# Fitting a nanobody to a mite L-dopachrome isomerase

How do you grip a surface where greasy side chains lie among lysines, aspartates and exposed backbone? Covering the greasy parts releases water, but every polar group buried along the way needs a new partner. That was the problem posed by this site on L-dopachrome isomerase from Acari, the mites and ticks. All the structures and binding effects that follow were computed, and none was measured.

The target sequence, possibly one domain of the protein: MPVFVVNTNVKDVPKDFKQLATEAVAKSLGKPVSYVAVQVNAGQNLSFGGTDEPAALCDLTSIGALSVESNKKHSKALMNLLEKQLGVSSQRVYISFHNLNKADIGFSGTTFDDLM

The starting binder, a 125-residue nanobody: QVQLVETGGGLVQTGGSLRLSCKASGRTYDLVLMGWFRQAPGKERDFVAKINFLFDTITYADSVKGRFTISRDNASNMVYLLMNNLKPEDTAVYYCAATEKPSRYWESPSTYDYWGQGTQVTVSS

Modelled complex:
């Protein structure tokens, strides 16, 4: 349901990063942990501001819990995670927020609009 | 795995207000639905209100809409039911309920896996 995708040029991603990211997303959005998906694409060919220093390009998709005010909180929490775990400065991270409707997400052979 | 404890019930006059609290403890991080039911003597357990944690949506039974407000504090694992303009018809045992499973049948008690012990609300005329 929440989906957090991290694309980074950092090659050495901690083995427990997906678990830590799952917990951070769930806490920040107030969503159940078992409905959070995390994807990490390490060692990617990307630049930020024309340099190859550590950087990350991220997407956070959710049904709700995304707003002008809450996205500020999410940015702070997730950028702290990325800095602590990957060594990427918050000034070299973009997070794109995608707020979707229940009908836009397939799950369990149907959509969340049908399930709930 | 999950324990629910209600507090805040009591005796109140018609037109009065009460605030019920439900504290969830244990493995609460996978709860999807949480809400309130009530049971008057000799009657079935009726839906009152719920919060859907997947979509941050709130639903009320028609009989309480506009008078009751459900809310949550995620940091303290608390769900609240603020009951205003109480009527004698609101007299019942109020139960907090929760489940980890998504379901469109949130008005059915069978949807919920976890239940509190209940707290008595009595509205006198």
């Amino acid at each position: 349901m929440p989906v957090f995708v991290v694309n980074t040029n950092v090659k050495d991603v901690p083995k427990d990063f997906k678990q830590l990211a799952t917990e951070a997303v769930a806490k920040s959005l107030g969503k159940p942990v078992s409905y959070v998906a995390v994807q990490v694409n390490a060692g990617q060919n990307l630049s930020f501001g024309g340099t190859d220093e550590p950087a990350a390009l991220c997407d956070l998709t959710s049904i709700g819990a995304l707003s002008v005010e809450s996205n500020k909180k999410h940015s702070k929490a997730l950028m702290n995670l990325l800095e602590k775990q990957l060594g990427v400065s918050s000034q070299r991270v973009y997070i794109s927020f995608h707020n979707l409707n229940k009908a836009d997400i397939g799950f369990s052979g149907t959509t969340f609009d049908d399930l709930m | 795995q999950v324990q629910l404890v209600e507090t805040g019930g009591g005796l109140v006059q018609t037109g009065g207000s009460l605030r019920l609290s439900c504290k969830a403890s244990g493995r609460t991080y996978d709860l999807v639905l949480m809400g309130w039911f009530r049971q008057a003597p000799g009657k079935e357990r009726d839906f009152v209100a719920k919060i859907n944690f997947l979509f941050d949506t709130i639903t009320y039974a028609d009989s309480v809409k506009g008078r009751f407000t459900i809310s949550r504090d995620n940091a303290s694992n608390m769900v609240y039911l603020l009951m205003n303009n109480l009527k004698p018809e609101d007299t019942a045992v109020y139960y907090c309920a929760a489940t980890e499973k998504p379901s469109r049948y949130w008005e059915s008690p069978s949807t919920y896996d976890y239940w509190g012990q209940g707290t008595q609300v009595t509205v006198s005329s």

Numbering ran sequentially along each chain, without an antibody scheme. At the outset, the binder's CDR1 loop lay along target V33 to Y35, CDR2 reached from K31 across to I63 and F112, and CDR3 met the end of the target chain around M116. A script chose the substitutions, and each mutant was compared with the incumbent, the best design up to that point.

## Y to S at position 29

We began in CDR1 with Y to S at position 29, and predicted affinity was essentially unchanged. Like tyrosine, serine rested against target V33 and made a backbone-to-backbone hydrogen bond with it. That bond needs no ring, which probably explained the tolerance. The starting design remained the incumbent.

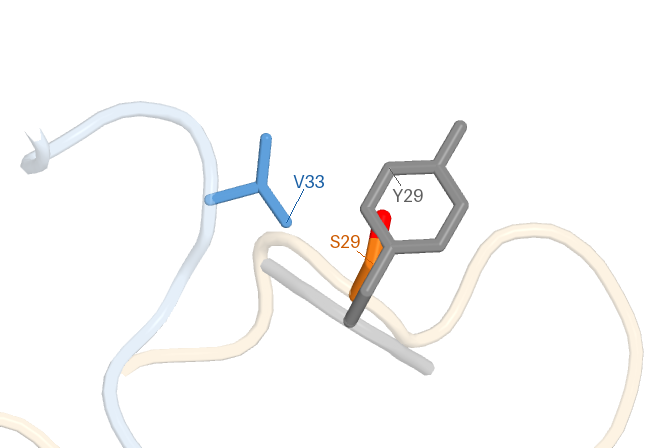
Y to S at position 29 beside target V33, with the old side chain gray, the new one orange and the target blue. The close-ups each come from a single predicted structure, whose polar contacts are dashed; the text counts only contacts that most of the models share.

## M to V at position 34

Changing M to V at position 34, also in CDR1, left predicted affinity about level. Neither side chain kept up any contact with the target, so the interface had little to gain or lose. Methionine stayed.

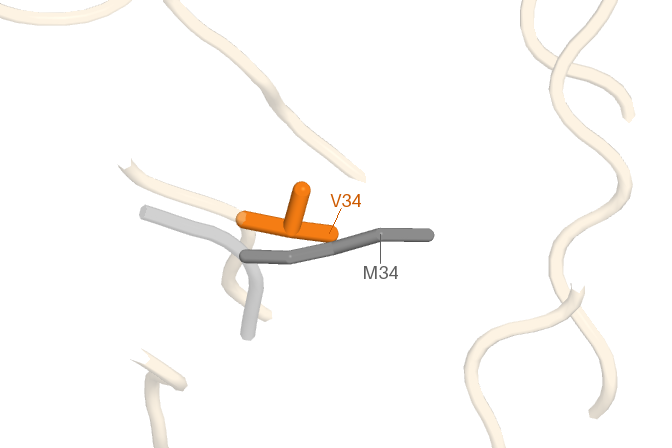
M to V at position 34, with no target residue near enough to draw.

## P to I at position 102

With P to I at position 102, in CDR3, predicted affinity increased. Proline had lain against target Y35 and M116. Isoleucine kept both and also reached F107 and L115. These are aromatic or greasy residues, and a branched hydrocarbon presumably covered them better than proline's compact ring. This mutant became the incumbent.

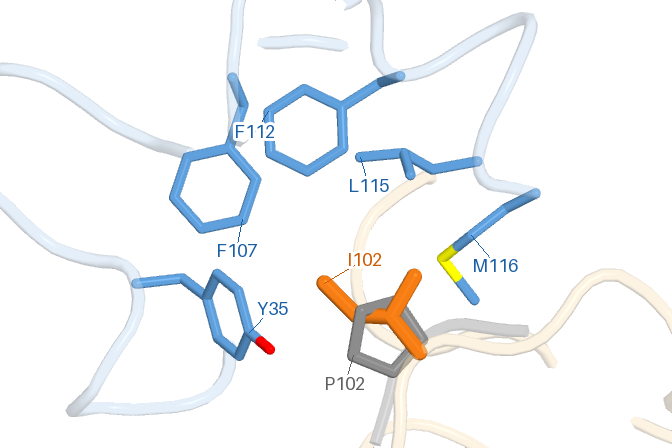
P to I at position 102 with target Y35, F107, F112, L115 and M116.

## W to G at position 106

Further along CDR3, W to G at position 106 increased predicted affinity. Neither residue had a lasting contact with the target, so the contacts offered no explanation. Losing the bulky indole may have let the loop settle differently, but that was conjecture. Glycine was carried forward alongside I102.

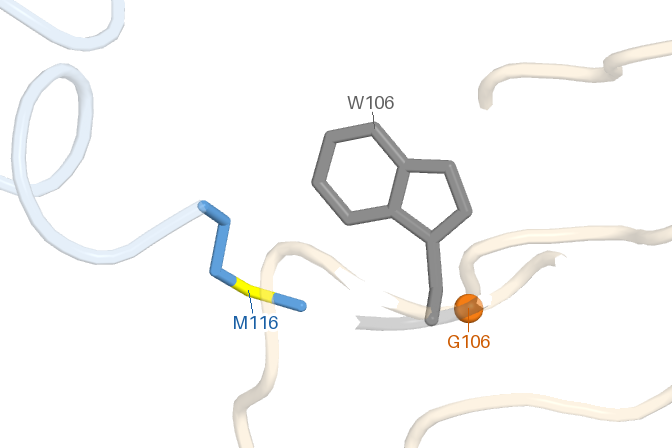
W to G at position 106 with target M116.

## D to N at position 30

Predicted affinity decreased with D to N at position 30, in CDR1. Both residues hydrogen-bonded to the backbone and side chain of target S34, although in the mutant the binder's framework residue R72 lost touch with target G30. A charged carboxylate generally accepts hydrogen bonds more strongly than a neutral amide, so the same pairings may have been worth less. Aspartate was retained.

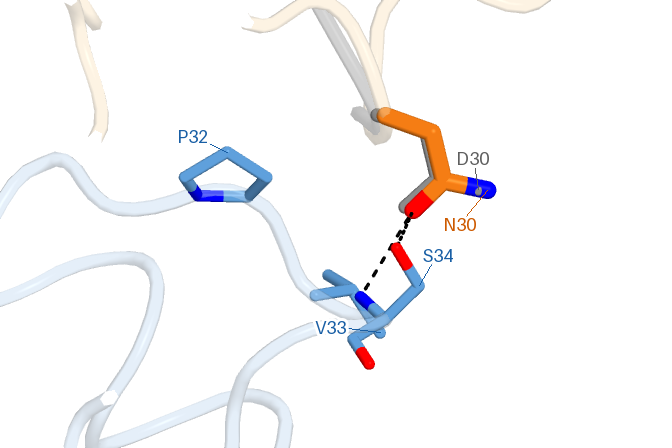
D to N at position 30 with target P32, V33 and S34.

## V to I at position 32

Going from V to I at position 32, in CDR1, made no real difference to predicted affinity. Valine touched target M116, and the slightly longer isoleucine added P32 and Y35. Touching more residues did not by itself make a better design, and the incumbent stood.

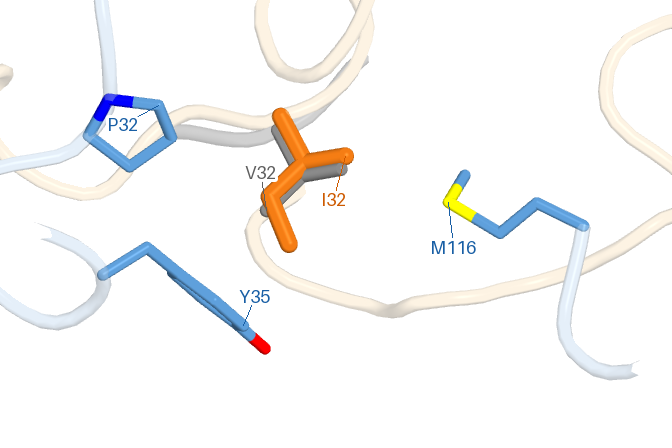
V to I at position 32 with target P32, Y35 and M116.

## F to T at position 53

In CDR2, F to T at position 53 decreased predicted affinity. Phenylalanine had leaned on target P32, whereas threonine only grazed G30, K31 and P32. Aromatic rings pair well with proline, and a small polar side chain probably could not replace that fit. Binder N52 gained contact with target M116, but the substitution was dropped.

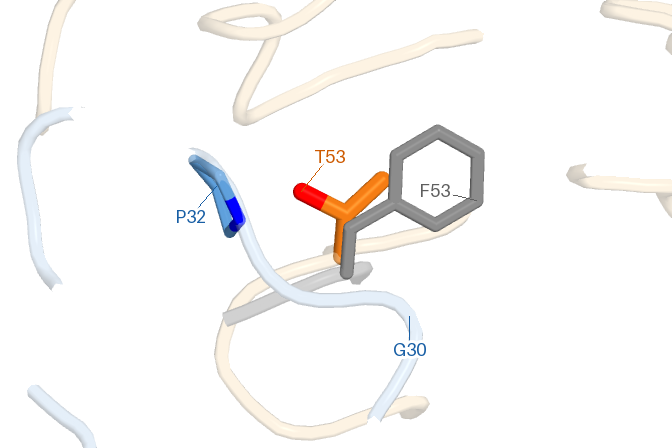
F to T at position 53 with target G30 and P32.

## F to V at position 55

For F to V at position 55, also in CDR2, predicted affinity increased greatly. Valine met the same target residues as phenylalanine: I63, K102, F112 and M116. The differences lay elsewhere, as binder D30 closed against target S34, N52 met M116, and the backbone of F53 formed a hydrogen bond to K31. One reading was that the ring had been too bulky for this largely hydrophobic spot, and that valine let the neighbouring residues seat better. The mutant took over as incumbent, now carrying V55, I102 and G106.

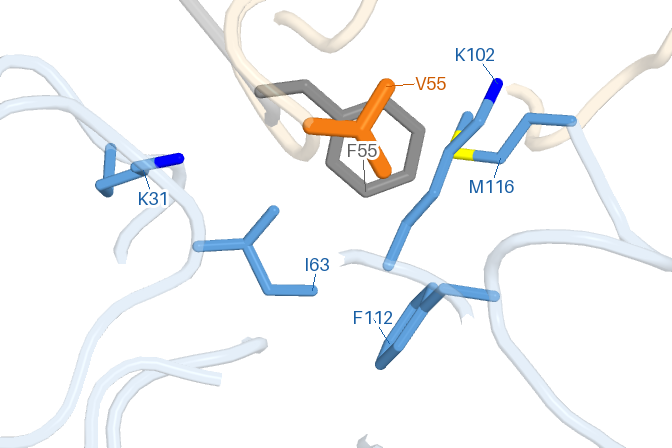
F to V at position 55 with target K31, I63, K102, F112 and M116.

## F to W at position 53

Replacing F with W at position 53 brought a large decrease in predicted affinity. The backbone hydrogen bond to target K31 survived, while binder D30 lost its close fit against S34. That seemed too little to explain the drop. Taken with threonine, it suggested a space suited to phenylalanine, which a smaller residue underfilled and an indole crowded. Phenylalanine stayed.

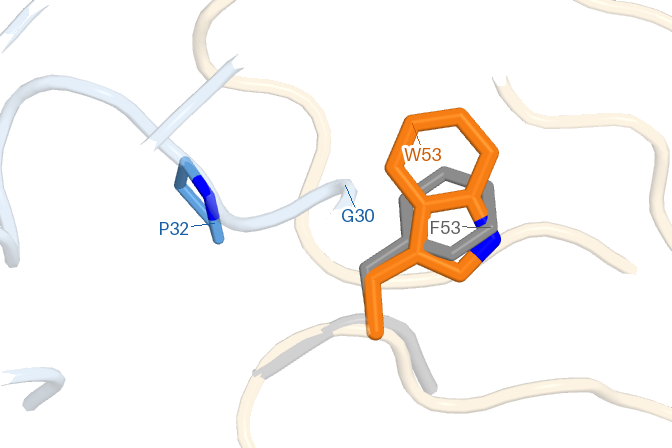
F to W at position 53 with target G30 and P32.

## D to S at position 56

Predicted affinity held roughly steady with D to S at position 56, in CDR2. Aspartate sat against target G64 and hydrogen-bonded to the backbone of A65. Serine kept the G64 contact and bonded instead to K31 and the backbone of I63. One small polar residue apparently served as well as the other, even without the charge. The incumbent kept its aspartate.

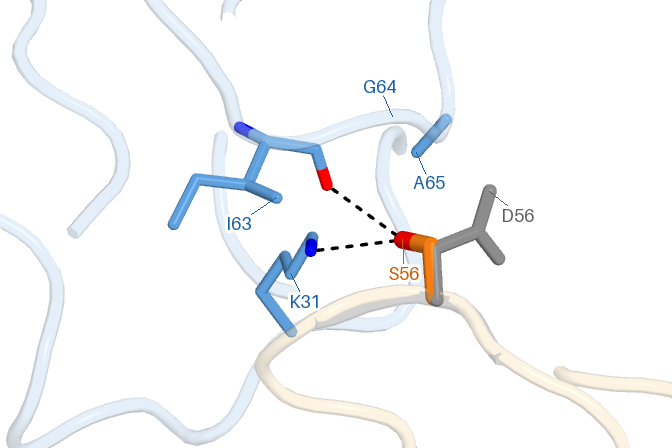
D to S at position 56 with target K31, I63, G64 and A65.

## L to D at position 31

Back in CDR1, L to D at position 31 decreased predicted affinity. Both residues merely brushed target P32. Elsewhere, binder Y29 lost its side-on contact with V33, and N74 gained a hydrogen bond to the backbone of target S28. Leucine may have helped shape the loop in a way that a charged residue could not, and it was kept.

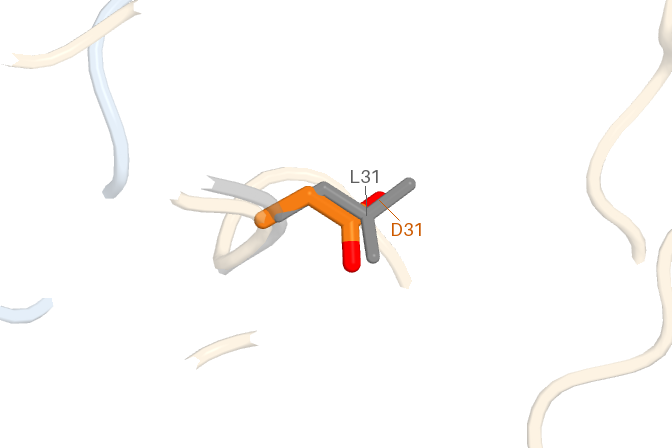
L to D at position 31, with no target residue within drawing range.

## N to Y at position 52

Predicted affinity decreased sharply after N to Y at position 52, in CDR2. Either residue touched target M116, but with tyrosine the surroundings shifted. Binder V32 gained target Y35, while L54 lost F112 and D30 no longer sat snugly against S34. The large ring probably nudged its neighbours out of place, and the mutant was set aside.

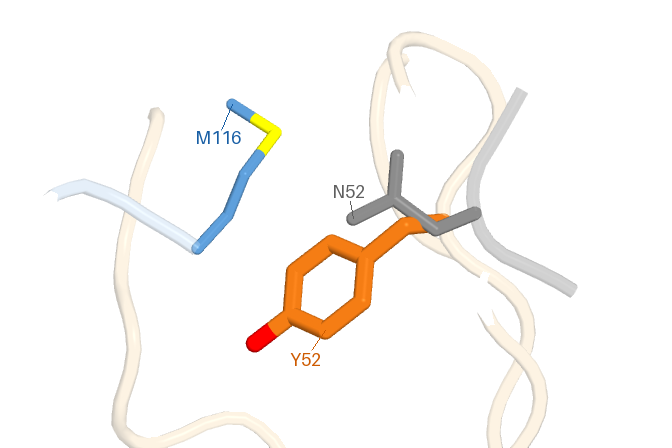
N to Y at position 52 with target M116.

## D to Y at position 56

The substitution of D to Y at position 56 decreased predicted affinity. Tyrosine lay against target G64 and A65 but gave up the hydrogen bond to the A65 backbone, and binder D30 loosened against S34. Aspartate and serine had each found a backbone partner in this target loop, so covering it without bonding looked like a poor trade. The incumbent was unchanged.

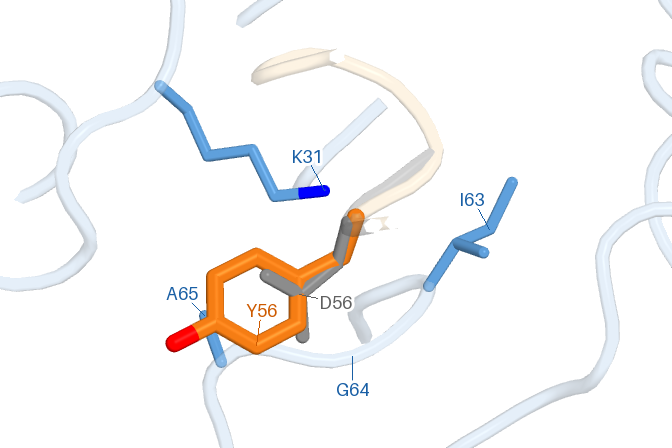
D to Y at position 56 with target K31, I63, G64 and A65.

## I to S at position 102

In CDR3, I to S at position 102 decreased predicted affinity. Isoleucine in the incumbent spanned target Y35, L115 and M116, but serine reached only M116, and binder N52 lost its own contact with that methionine. Serine was presumably too short and too polar to cover the patch, so isoleucine remained.

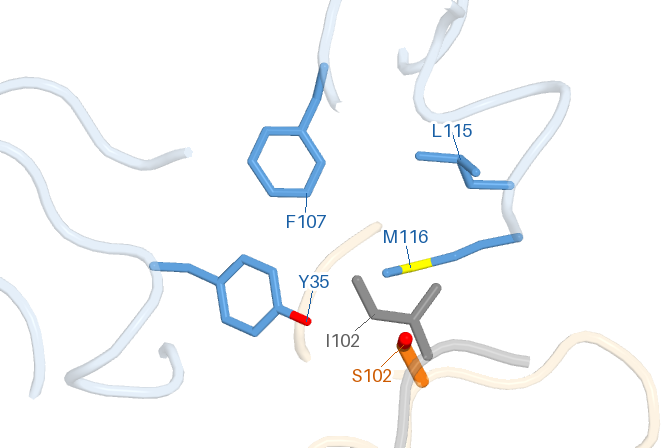
I to S at position 102 with target Y35, F107, L115 and M116.

## D to L at position 56

With D to L at position 56, predicted affinity decreased. Leucine touched target K31, G64 and A65 but, like tyrosine, made no hydrogen bond to the backbone there. Binder F53 also lost its bond to K31, while N74 gained one to the backbone of target K27. The pattern pointed to a position that needed a short hydrogen-bonding side chain, and aspartate was kept.

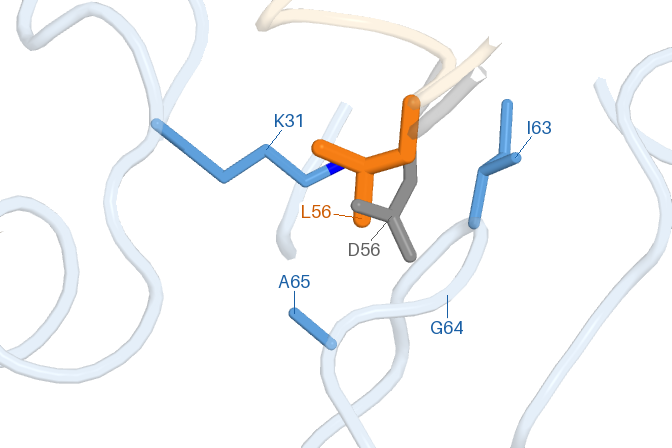
D to L at position 56 with target K31, I63, G64 and A65.

## I to E at position 102

A decrease in predicted affinity followed I to E at position 102. Glutamate held on to target M116 but lost Y35 and L115, and binder N52 again parted from M116. Since glutamate is longer than serine, length alone was evidently not enough, and the patch seemed to call for a nonpolar side chain. The incumbent stood.

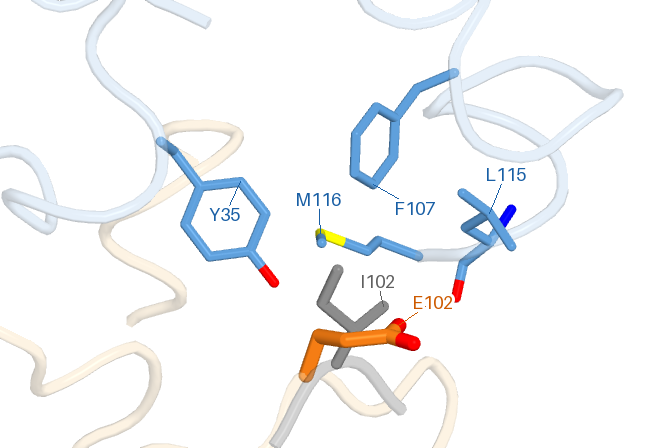
I to E at position 102 with target Y35, F107, L115 and M116.

## Y to W at position 29

Changing Y to W at position 29 had little effect on predicted affinity. Tryptophan preserved both the contact with target V33 and the backbone hydrogen bond. Serine, tyrosine and tryptophan had now fared alike, which suggested that the main chain did the work here. Tyrosine stayed.

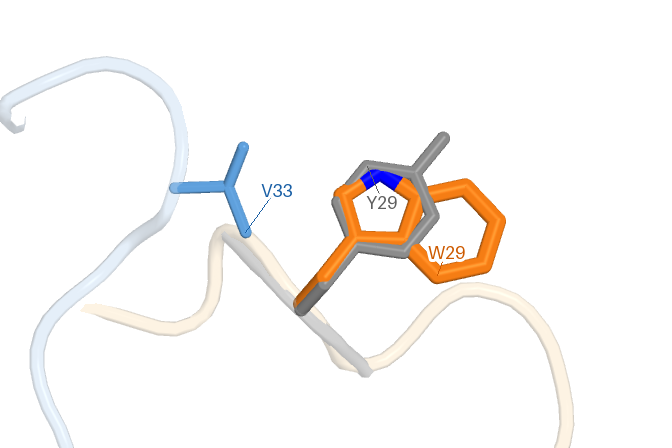
Y to W at position 29 with target V33.

## L to P at position 54

In CDR2, L to P at position 54 caused a steep decrease in predicted affinity. Leucine had bridged target P32, Y35, F112 and M116. Proline kept P32, M116 and the backbone hydrogen bond to K31, but lost both aromatic partners. Binder V32 picked up Y35 and F53 picked up P32, while D30 eased away from S34. Proline's short reach, and perhaps its rigid backbone, likely accounted for the loss. Leucine was retained.

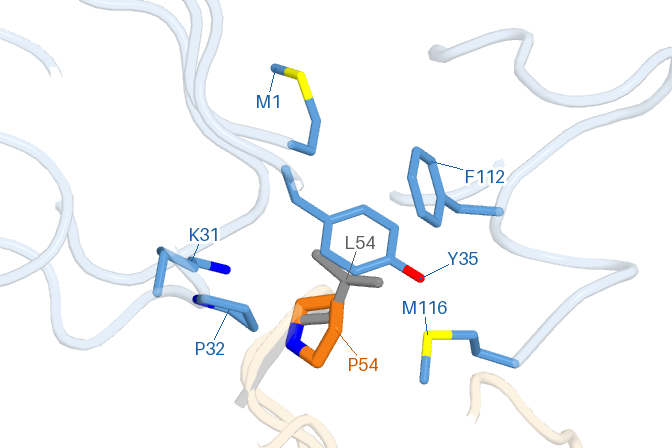
L to P at position 54 with target M1, K31, P32, Y35, F112 and M116.

## The resulting design

The best design overall combined F to V at position 55, P to I at position 102 and W to G at position 106. Its predicted affinity was far higher than that of the start, and its interface was modelled with confidence.

Its sequence: QVQLVETGGGLVQTGGSLRLSCKASGRTYDLVLMGWFRQAPGKERDFVAKINFLVDTITYADSVKGRFTISRDNASNMVYLLMNNLKPEDTAVYYCAATEKISRYGESPSTYDYWGQGTQVTVSS

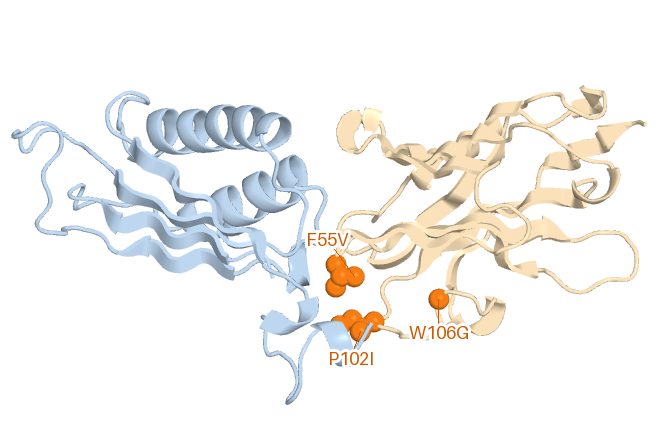
The final complex, with the target pale blue, the binder pale orange and side chains that differ from the start as orange spheres.

## What this target asked of a binder

The predictions favored aliphatic side chains of the right size around target M116. Binder L54 reached across to Y35 and F112, V55 fitted beside I63 and F112, and I102 covered Y35 and L115. Binder R104, never varied, lay against L115 and M116 and bonded to the backbone of D114.

Around that centre, the predictions favored polar partners for the target's exposed backbone: aspartate at binder position 30 for V33 and S34, and aspartate or serine at 56 for the I63 to A65 loop. Binder positions 29, 53 and 54 contributed main-chain hydrogen bonds, and R72 bonded to the backbone of target G30. Phenylalanine was preferred at 53, asparagine at 52, leucine at 31 and glycine at 106, while 29, 32 and 34 tolerated the changes tried.

The predictions argued against extra bulk in CDR2, whether tyrosine at 52, tryptophan at 53 or phenylalanine at 55. They also disfavored threonine at 53, proline at 54, large or greasy residues at 56, polar residues at 102, a charge at 31 and losing the charge at 30.